Target: histidine phosphatase family protein from a Dehalococcoidia bacterium

Target sequence: MLTIEWLSHMEPLDRKTWTGDQNQRGLNELGLRQAERICEELGNASFDALYSSPARRSIQTIEPMAQRFGLQITKLPGLGDTNSLQLPETWRSPSPELAQAYAGAYYTGRALSELDAIRAEHLSGRIGVCTHGDVMVAVAIYLAGLYGLDIPPPTPTRGARYTLRFEGDKVEVEHHNVPAGFPL

Starting nanobody (VHH), numbered sequentially along the chain: QVQLAESGGGLVQAGGSLRLSCAASGRTSSIYYMGWFRQAPGKERDFVAGIWVGNGKTYYADSVKGRFTITRDNYKNTLYLQMDSLKPEDTAVYYCKGNLPSSSKYRDIPVWGQGTLVTVSS

Predicted structure:
Amino acid sequence: MLTIEWLSHMEPLDRKTWTGDQNQRGLNELGLRQAERICEELGNASFDALYSSPARRSIQTIEPMAQRFGLQITKLPGLGDTNSLQLPETWRSPSPELAQAYAGAYYTGRALSELDAIRAEHLSGRIGVCTHGDVMVAVAIYLAGLYGLDIPPPTPTRGARYTLRFEGDKVEVEHHNVPAGFPL
Amino acid sequence: QVQLAESGGGLVQAGGSLRLSCAASGRTSSIYYMGWFRQAPGKERDFVAGIWVGNGKTYYADSVKGRFTITRDNYKNTLYLQMDSLKPEDTAVYYCKGNLPSSSKYRDIPVWGQGTLVTVSS
Repeated sequence: MLTIEWLSHMEPLDRKTWTGDQNQRGLNELGLRQAERICEELGNASFDALYSSPARRSIQTIEPMAQRFGLQITKLPGLGDTNSLQLPETWRSPSPELAQAYAGAYYTGRALSELDAIRAEHLSGRIGVCTHGDVMVAVAIYLAGLYGLDIPPPTPTRGARYTLRFEGDKVEVEHHNVPAGFPL
Repeated sequence: QVQLAESGGGLVQAGGSLRLSCAASGRTSSIYYMGWFRQAPGKERDFVAGIWVGNGKTYYADSVKGRFTITRDNYKNTLYLQMDSLKPEDTAVYYCKGNLPSSSKYRDIPVWGQGTLVTVSS
């Protein structure tokens, strides 16, 4: 059985006041406390590998697990922030709704390619993966549609997460609500 | 190649103490992190304590904080776990782990010892 703890980044520094590379925008002080709490919620069972979006806020979210278990964090570009996504110019849409649908399909496909690479590298074990709220939820929706799964209404609430389980052709998607007493 | 060998396990009364050792041999200079894990019968292998070789920073599971102390002797390449105020729930096989860097972007290389049994009687 392969188990993937499927996470999104914690509270970031304010986007409106940040200048320069969005991948360098990290967690604020609250986000750092939230990251510690997520590490506690995942318990003491060992991880075999840790993966992250290249965004610093995503890396910082999984850093407590990396430090506790002595693991490196592998950056996967396909888990990256959707705001940095450039669609081909030839895909211009006549409406904002269609443009968003096309972007959603595109970034989900990129994230699924990274998920496929993780599954090919790890036949079994426990893997930690941190991405962004909309990417996290988009992948869960895709798996629900592909395998006919019944999942709760998908919201990218900070502190909520998924556990993905793969065994042969069986796939499970478990949603975990925000932990009790989660720092806000 | 790196080999890890644990010792110091045994039977002890509740409230007692034990000191576990883990001798590292072979090409040990690339080890950047060492840790202790434990596995009770029918349970997963759980983290107990860890130490980063470079800066000496330590981490503990909440269940052992204040009772267990991890240390490393850089000269002897030996990892220690001092276990005080032992409880029956500490009964497990204790494993030493060393982490080495990999050229692969997808994972580190773990090295495990064979384990040493600690039994805490009431």

All structures and binding effects described here are computed, and none has been measured.

## Mutant 1: Y59W

Q: What does Y59W, in the nanobody's CDR2, do to the starting design?

A: Predicted affinity falls, so the starting design remains the incumbent, the best design so far. Tyr59 lies against the target's helical residues Gln67 and Arg68 and hydrogen-bonds to Gln67. Tryptophan touches the same residues but loses the bond, which suggests that a larger ring cannot make up for the tyrosine hydroxyl.

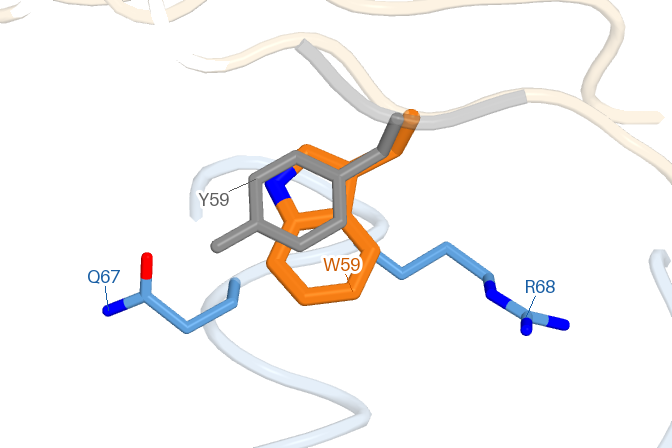
Y59W beside target Gln67 and Arg68, with the old side chain in gray, the new one in orange and the target's residues in blue. Dashes in these pictures mark polar contacts in a single prediction; the text counts only contacts that most of the models share.

## Mutant 2: Y33F

Q: How does the incumbent respond to Y33F in CDR1?

A: The mutation is predicted to weaken binding and is dropped. Tyr33 hydrogen-bonds to the backbone of target Arg68 and rests against Arg68, Phe69 and Gly70, where a helix ends. Phenylalanine keeps only the Phe69 and Gly70 contacts, and the nanobody's framework Phe47 no longer nestles against target Asn44. Since only a hydroxyl is removed, that group probably anchors the ring.

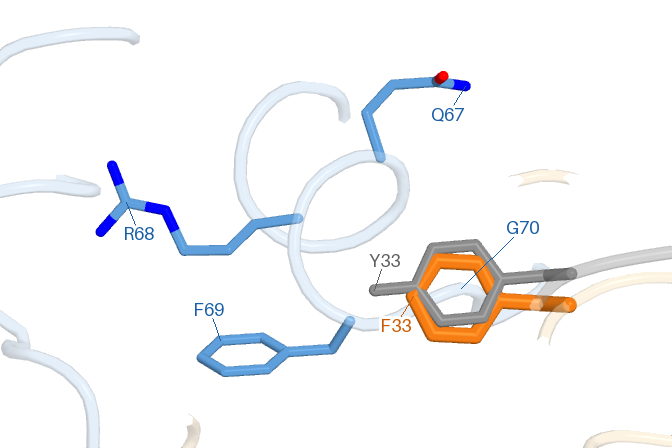
Y33F with target Gln67, Arg68, Phe69 and Gly70.

## Mutant 3: W52Y

Q: What follows from exchanging aromatic residues in CDR2 with W52Y?

A: Predicted affinity decreases, and Trp52 stays. The tryptophan hydrogen-bonds to the backbone and side chain of target Gln67 and lies over Gln67 and Gly70. Tyrosine bonds to the backbone of Ala66 and Gln67, but gives up the side-chain bond and the Gly70 contact. The broader indole ring seems better shaped to cover this helix end.

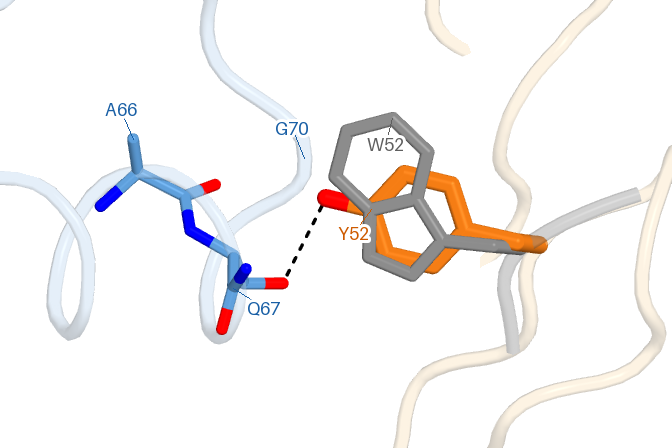
W52Y with target Ala66, Gln67 and Gly70.

## Mutant 4: N99R

Q: How does N99R, which puts a long, positive side chain into CDR3, fare?

A: This mutant is predicted to bind more weakly, leaving the incumbent in place. Asn99 hydrogen-bonds to the backbone of target Phe69 and Gly70. Arginine preserves that bonding and adds contact with Gly70 and Leu71, so the contacts do not explain the result. One possible cost is confining a flexible, charged group where a compact, neutral one suffices.

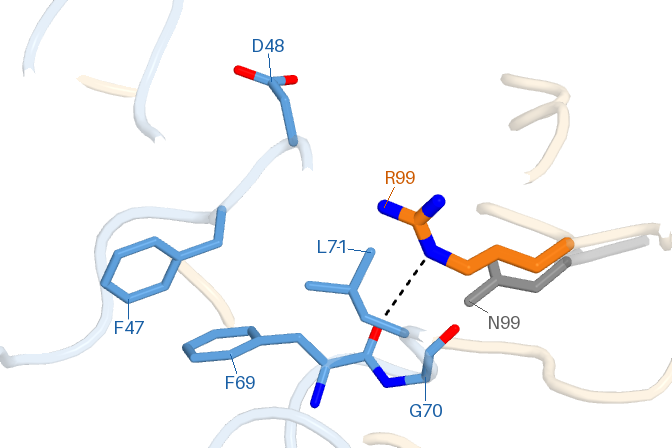
N99R with target Phe47, Asp48, Phe69, Gly70 and Leu71.

## Mutant 5: Y33M

Q: What is the effect of Y33M in CDR1?

A: It is predicted to be severely damaging and is discarded. The mutant cannot be placed reliably on the target, so its contacts are unknown. Methionine is hydrophobic, but it has neither the flat ring that Tyr33 lays across target Arg68, Phe69 and Gly70 nor the hydroxyl. Its faring worse than phenylalanine suggests that the ring matters too.

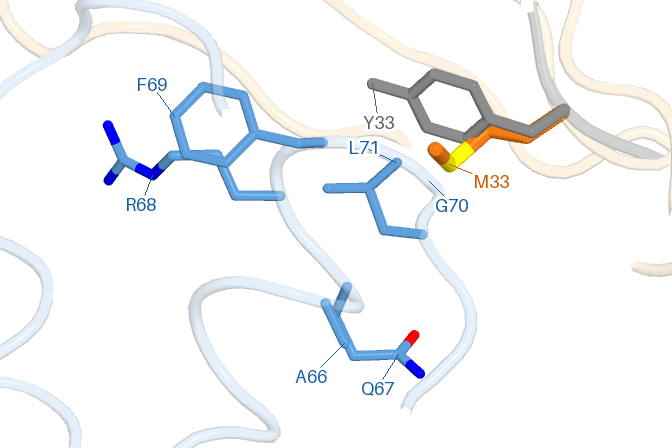
Y33M laid onto the incumbent's pose, with target residues Ala66 through Leu71.

## Mutant 6: R107N

Q: What happens with R107N, further along CDR3?

A: Predicted affinity falls, and Arg107 is retained. The arginine forms a salt bridge with target Glu121, in a different helix. Asparagine is short and neutral, and instead touches Ala49 on a target strand. The loss could reflect either the missing charge or the shorter reach.

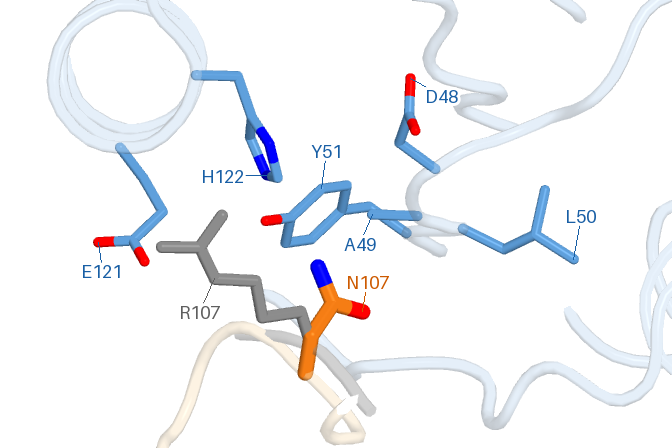
R107N with target Asp48, Ala49, Leu50, Tyr51, Glu121 and His122.

## Mutant 7: N99D

Q: How does N99D, a change from amide to acid in CDR3, compare with the incumbent?

A: Predicted affinity decreases sharply, so Asn99 stays. No trustworthy model of the complex emerges. Asparagine can donate hydrogen bonds to backbone carbonyls, its likely partners at target Phe69 and Gly70. Aspartate is nearly the same size but cannot donate, and its negative charge would probably be unwelcome at the carbonyl-rich end of a helix.

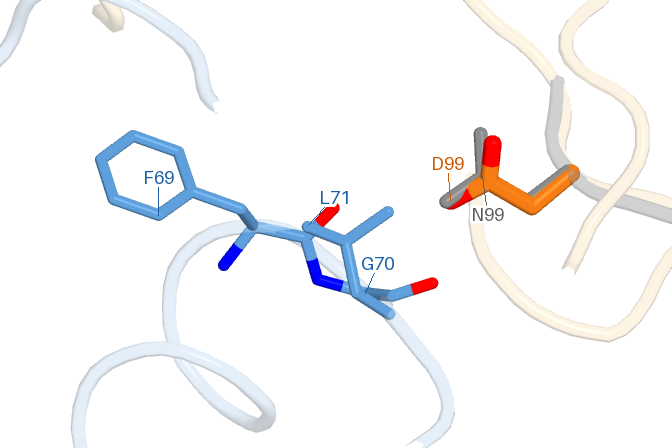
N99D laid onto the incumbent's pose, with target Phe69, Gly70 and Leu71.

## Mutant 8: D108Q

Q: What does D108Q in CDR3 do?

A: Predicted affinity rises, and this mutant becomes the incumbent. Like the aspartate, Gln108 touches target Gln72 and hydrogen-bonds to its backbone. The gains appear nearby, where the nanobody's Tyr106 now meets target Leu76 and Ala117 and forms a hydrogen bond through its own backbone to His122. A longer, neutral side chain may let CDR3 settle more closely, perhaps helped by removing a negative charge from the vicinity of target Asp48.

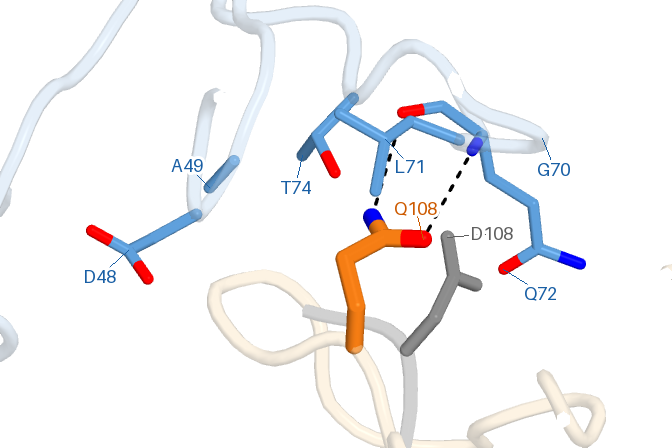
D108Q with target Asp48, Ala49, Gly70, Leu71, Gln72 and Thr74.

## Mutant 9: R107Q

Q: With Gln108 in place, what comes of R107Q?

A: The mutation is predicted to be tolerated, with essentially no change in affinity, so the incumbent keeps Arg107. Arginine's salt bridge to target Glu121 gives way to a hydrogen bond from glutamine, and the nanobody's Gln108 gains contact with target Leu71. Reaching Glu121 with a polar group may therefore matter more than charge. That would fit the shorter asparagine's result, although it was tested before D108Q.

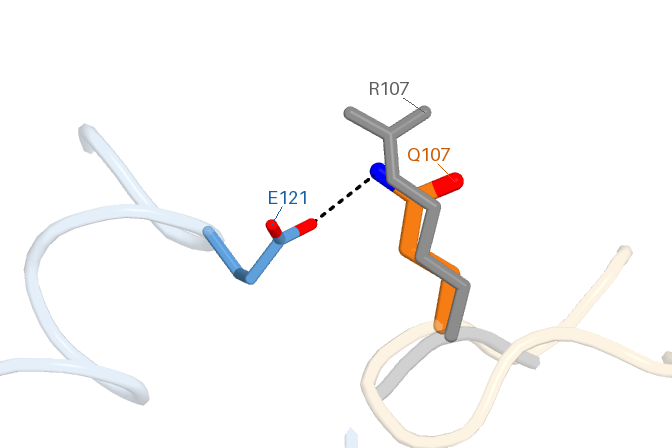
R107Q with target Glu121.

## Mutant 10: S104N

Q: How does S104N in CDR3 affect the incumbent?

A: Predicted affinity holds about level, and the mutation is not carried forward. Ser104 has no consistent contact with the target, and asparagine only grazes target Glu121. The position appears to lie at the rim of the interface, where swapping small polar residues makes little difference.

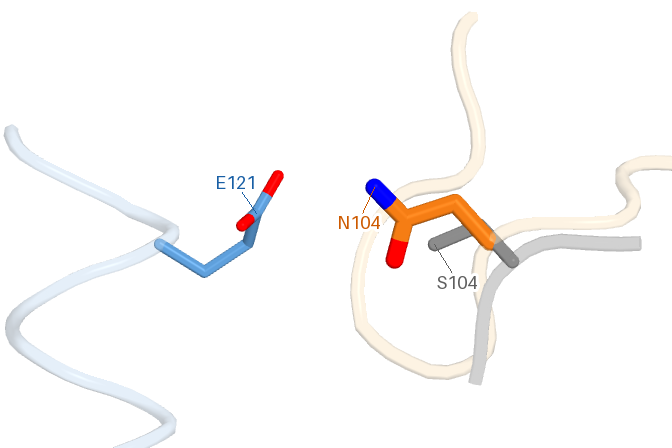
S104N with target Glu121.

## Mutant 11: Y33F

Q: What does Y33F do in the design that carries Gln108?

A: Once again it is predicted to weaken binding, and Tyr33 stays. Phenylalanine still lies against target Phe69 and Gly70, but loses both the contact with Arg68 and the hydrogen bond to its backbone. Seeing this in a second background strengthens the case for the hydroxyl.

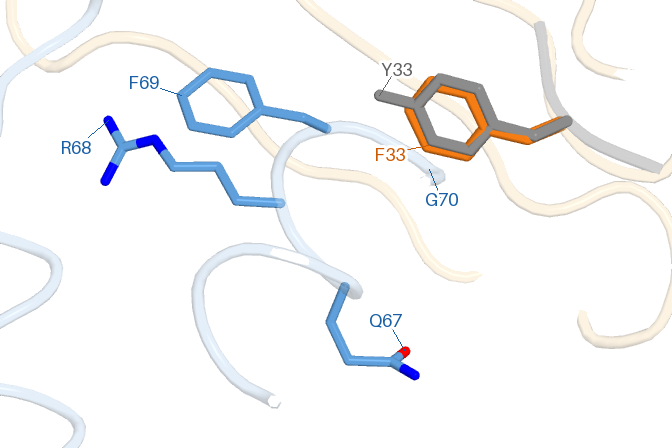
Y33F in the Gln108 background, with target Gln67, Arg68, Phe69 and Gly70.

## Mutant 12: Y33D

Q: What is the result of placing an acid in CDR1 with Y33D?

A: The mutant is predicted to bind far more weakly and is set aside. Its position on the target is too uncertain to assign contacts. Target Arg68 might look like a partner for an acid, but Tyr33 bonds to that residue's backbone. Aspartate probably offers the wrong chemistry there and, like methionine, lacks a ring to cover Phe69 and Gly70.

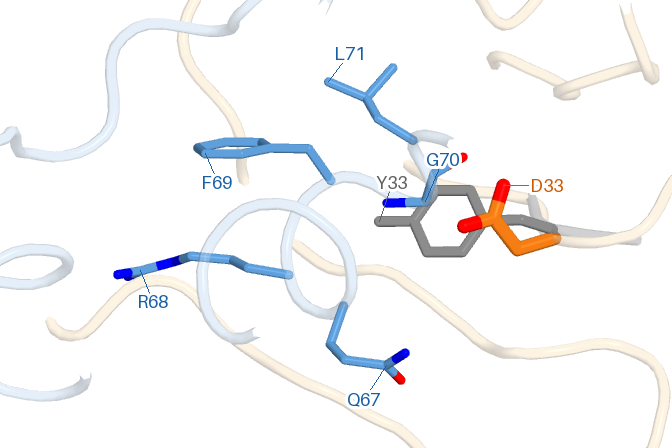
Y33D laid onto the incumbent's pose, with target residues Gln67 through Leu71.

## Mutant 13: Y32S

Q: How does Y32S, at the neighbouring CDR1 position, fare?

A: Predicted affinity decreases, so the incumbent keeps Tyr32. The tyrosine hydrogen-bonds to the backbone of target Gly70. Serine also has a hydroxyl but is apparently too short, making no lasting contact. The nanobody's Asn99 loses its bond to the backbone of target Phe69 as well. A new backbone-to-backbone bond between framework Arg45 and target Ser46 does not appear to compensate.

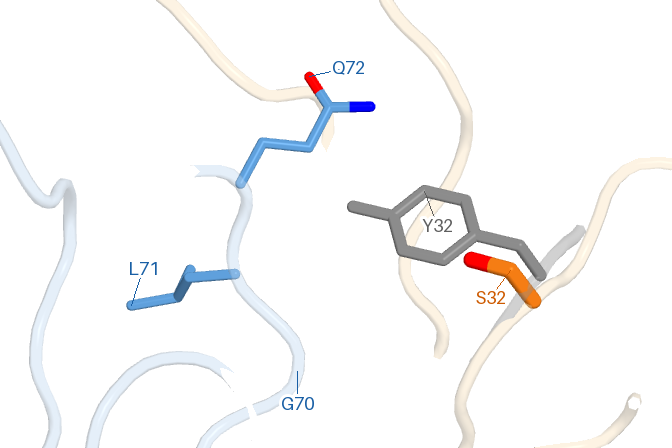
Y32S with target Gly70, Leu71 and Gln72.

## Mutant 14: P110I

Q: What happens when P110I replaces a proline late in CDR3?

A: The mutation is predicted to strengthen binding, and the mutant takes over as incumbent, carrying Gln108 and Ile110. Pro110 has no regular partner on the target, and isoleucine merely brushes target Asp48 and Leu71.

More changes elsewhere in the nanobody. Glu44 meets target Ala45, Arg45 bonds backbone to backbone with target Ser46, and Lys97 hydrogen-bonds to the backbone of target Phe69, although Tyr106 loses touch with target Leu76. The benefit may be largely indirect, with isoleucine allowing the loop and framework to sit differently than the rigid proline does.

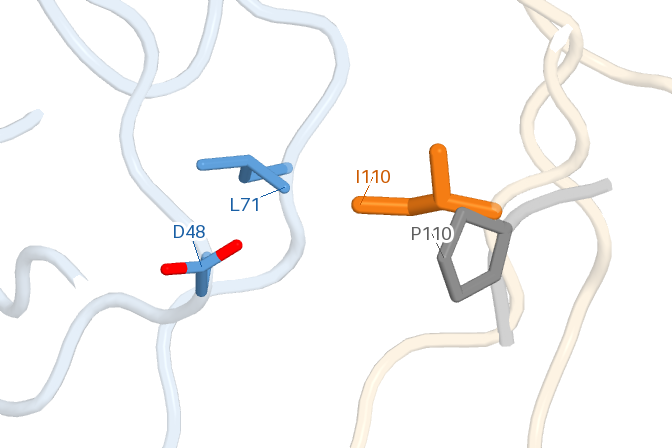
P110I with target Asp48 and Leu71.

## Mutant 15: N99Y

Q: What does an aromatic residue, introduced into CDR3 by N99Y, do to this incumbent?

A: Predicted affinity falls steeply, and Asn99 is kept. Tyrosine lies along target Gly70, Leu71 and Gln72 and hydrogen-bonds to the backbone and side chain of Gln72, while the nanobody's Tyr106 regains target Leu76. However, asparagine's bonds to the backbone of Phe69 and Gly70 vanish, as does the bond from the nanobody's Tyr32 to Gly70. The bulky ring seems to disrupt a network worth more than the contacts it adds.

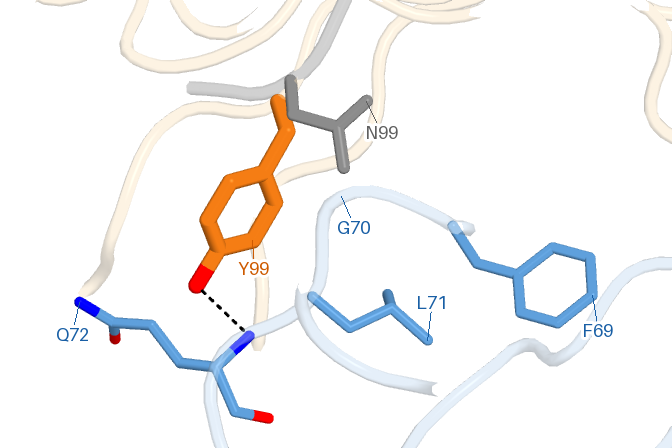
N99Y with target Phe69, Gly70, Leu71 and Gln72.

## Mutant 16: I110R

Q: What is the effect of putting a positive charge into CDR3 with I110R?

A: It is predicted to be damaging, so Ile110 stays. Where isoleucine only skims target Asp48 and Leu71, arginine forms a salt bridge with Asp48 and hydrogen-bonds to the backbone of target Phe47. Yet framework Glu44 and Arg45 lose their hold on target Ala45 and Ser46. The new charge pair may come at the expense of the framework's fit.

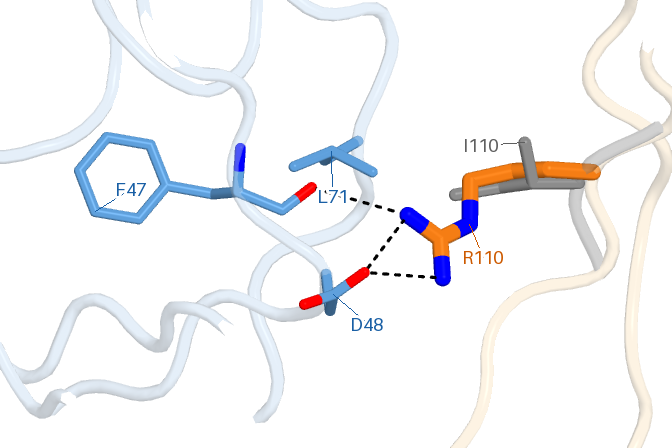
I110R with target Phe47, Asp48 and Leu71.

## The final design

The best design overall carries D108Q and P110I. It is predicted to bind much more tightly than the starting nanobody, and its interface is modelled with confidence.

Final sequence: QVQLAESGGGLVQAGGSLRLSCAASGRTSSIYYMGWFRQAPGKERDFVAGIWVGNGKTYYADSVKGRFTITRDNYKNTLYLQMDSLKPEDTAVYYCKGNLPSSSKYRQIIVWGQGTLVTVSS

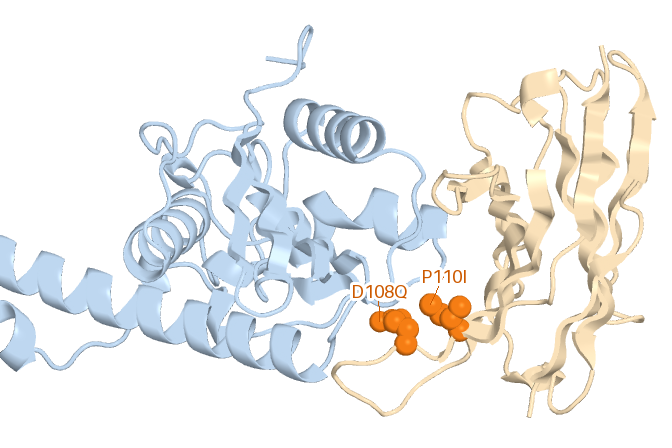
The whole final complex, with the target in pale blue, the nanobody in pale orange and the side chains changed by D108Q and P110I as orange spheres.

## What this target wants

The predictions favor a binder that covers the helix end and loop from target Gln67 to Gln72 and hydrogen-bonds to the backbone there. On the nanobody, that means tyrosines at 32, 33 and 59, the broad ring of Trp52, and a compact, neutral hydrogen-bond donor in Asn99.

In the rest of CDR3, they favor neutral glutamine over aspartate at 108, and isoleucine over proline or arginine at 110. Position 107 appears to need a polar side chain long enough to reach target Glu121, either arginine or glutamine, while 104 accepts serine or asparagine. Tyr106, against target Tyr51, Ala117 and Glu121, and framework Phe37 and Phe47, against target Phe69, also contribute contacts but were never mutated.

The predictions argue against removing the ring or hydroxyl at 33, placing an acid at 33 or 99, and adding bulk at 99. They also disfavor trading away the backbone bonds around target Phe69 and Gly70, or the framework's fit at target Ala45 and Ser46, for extra surface contact or a new salt bridge.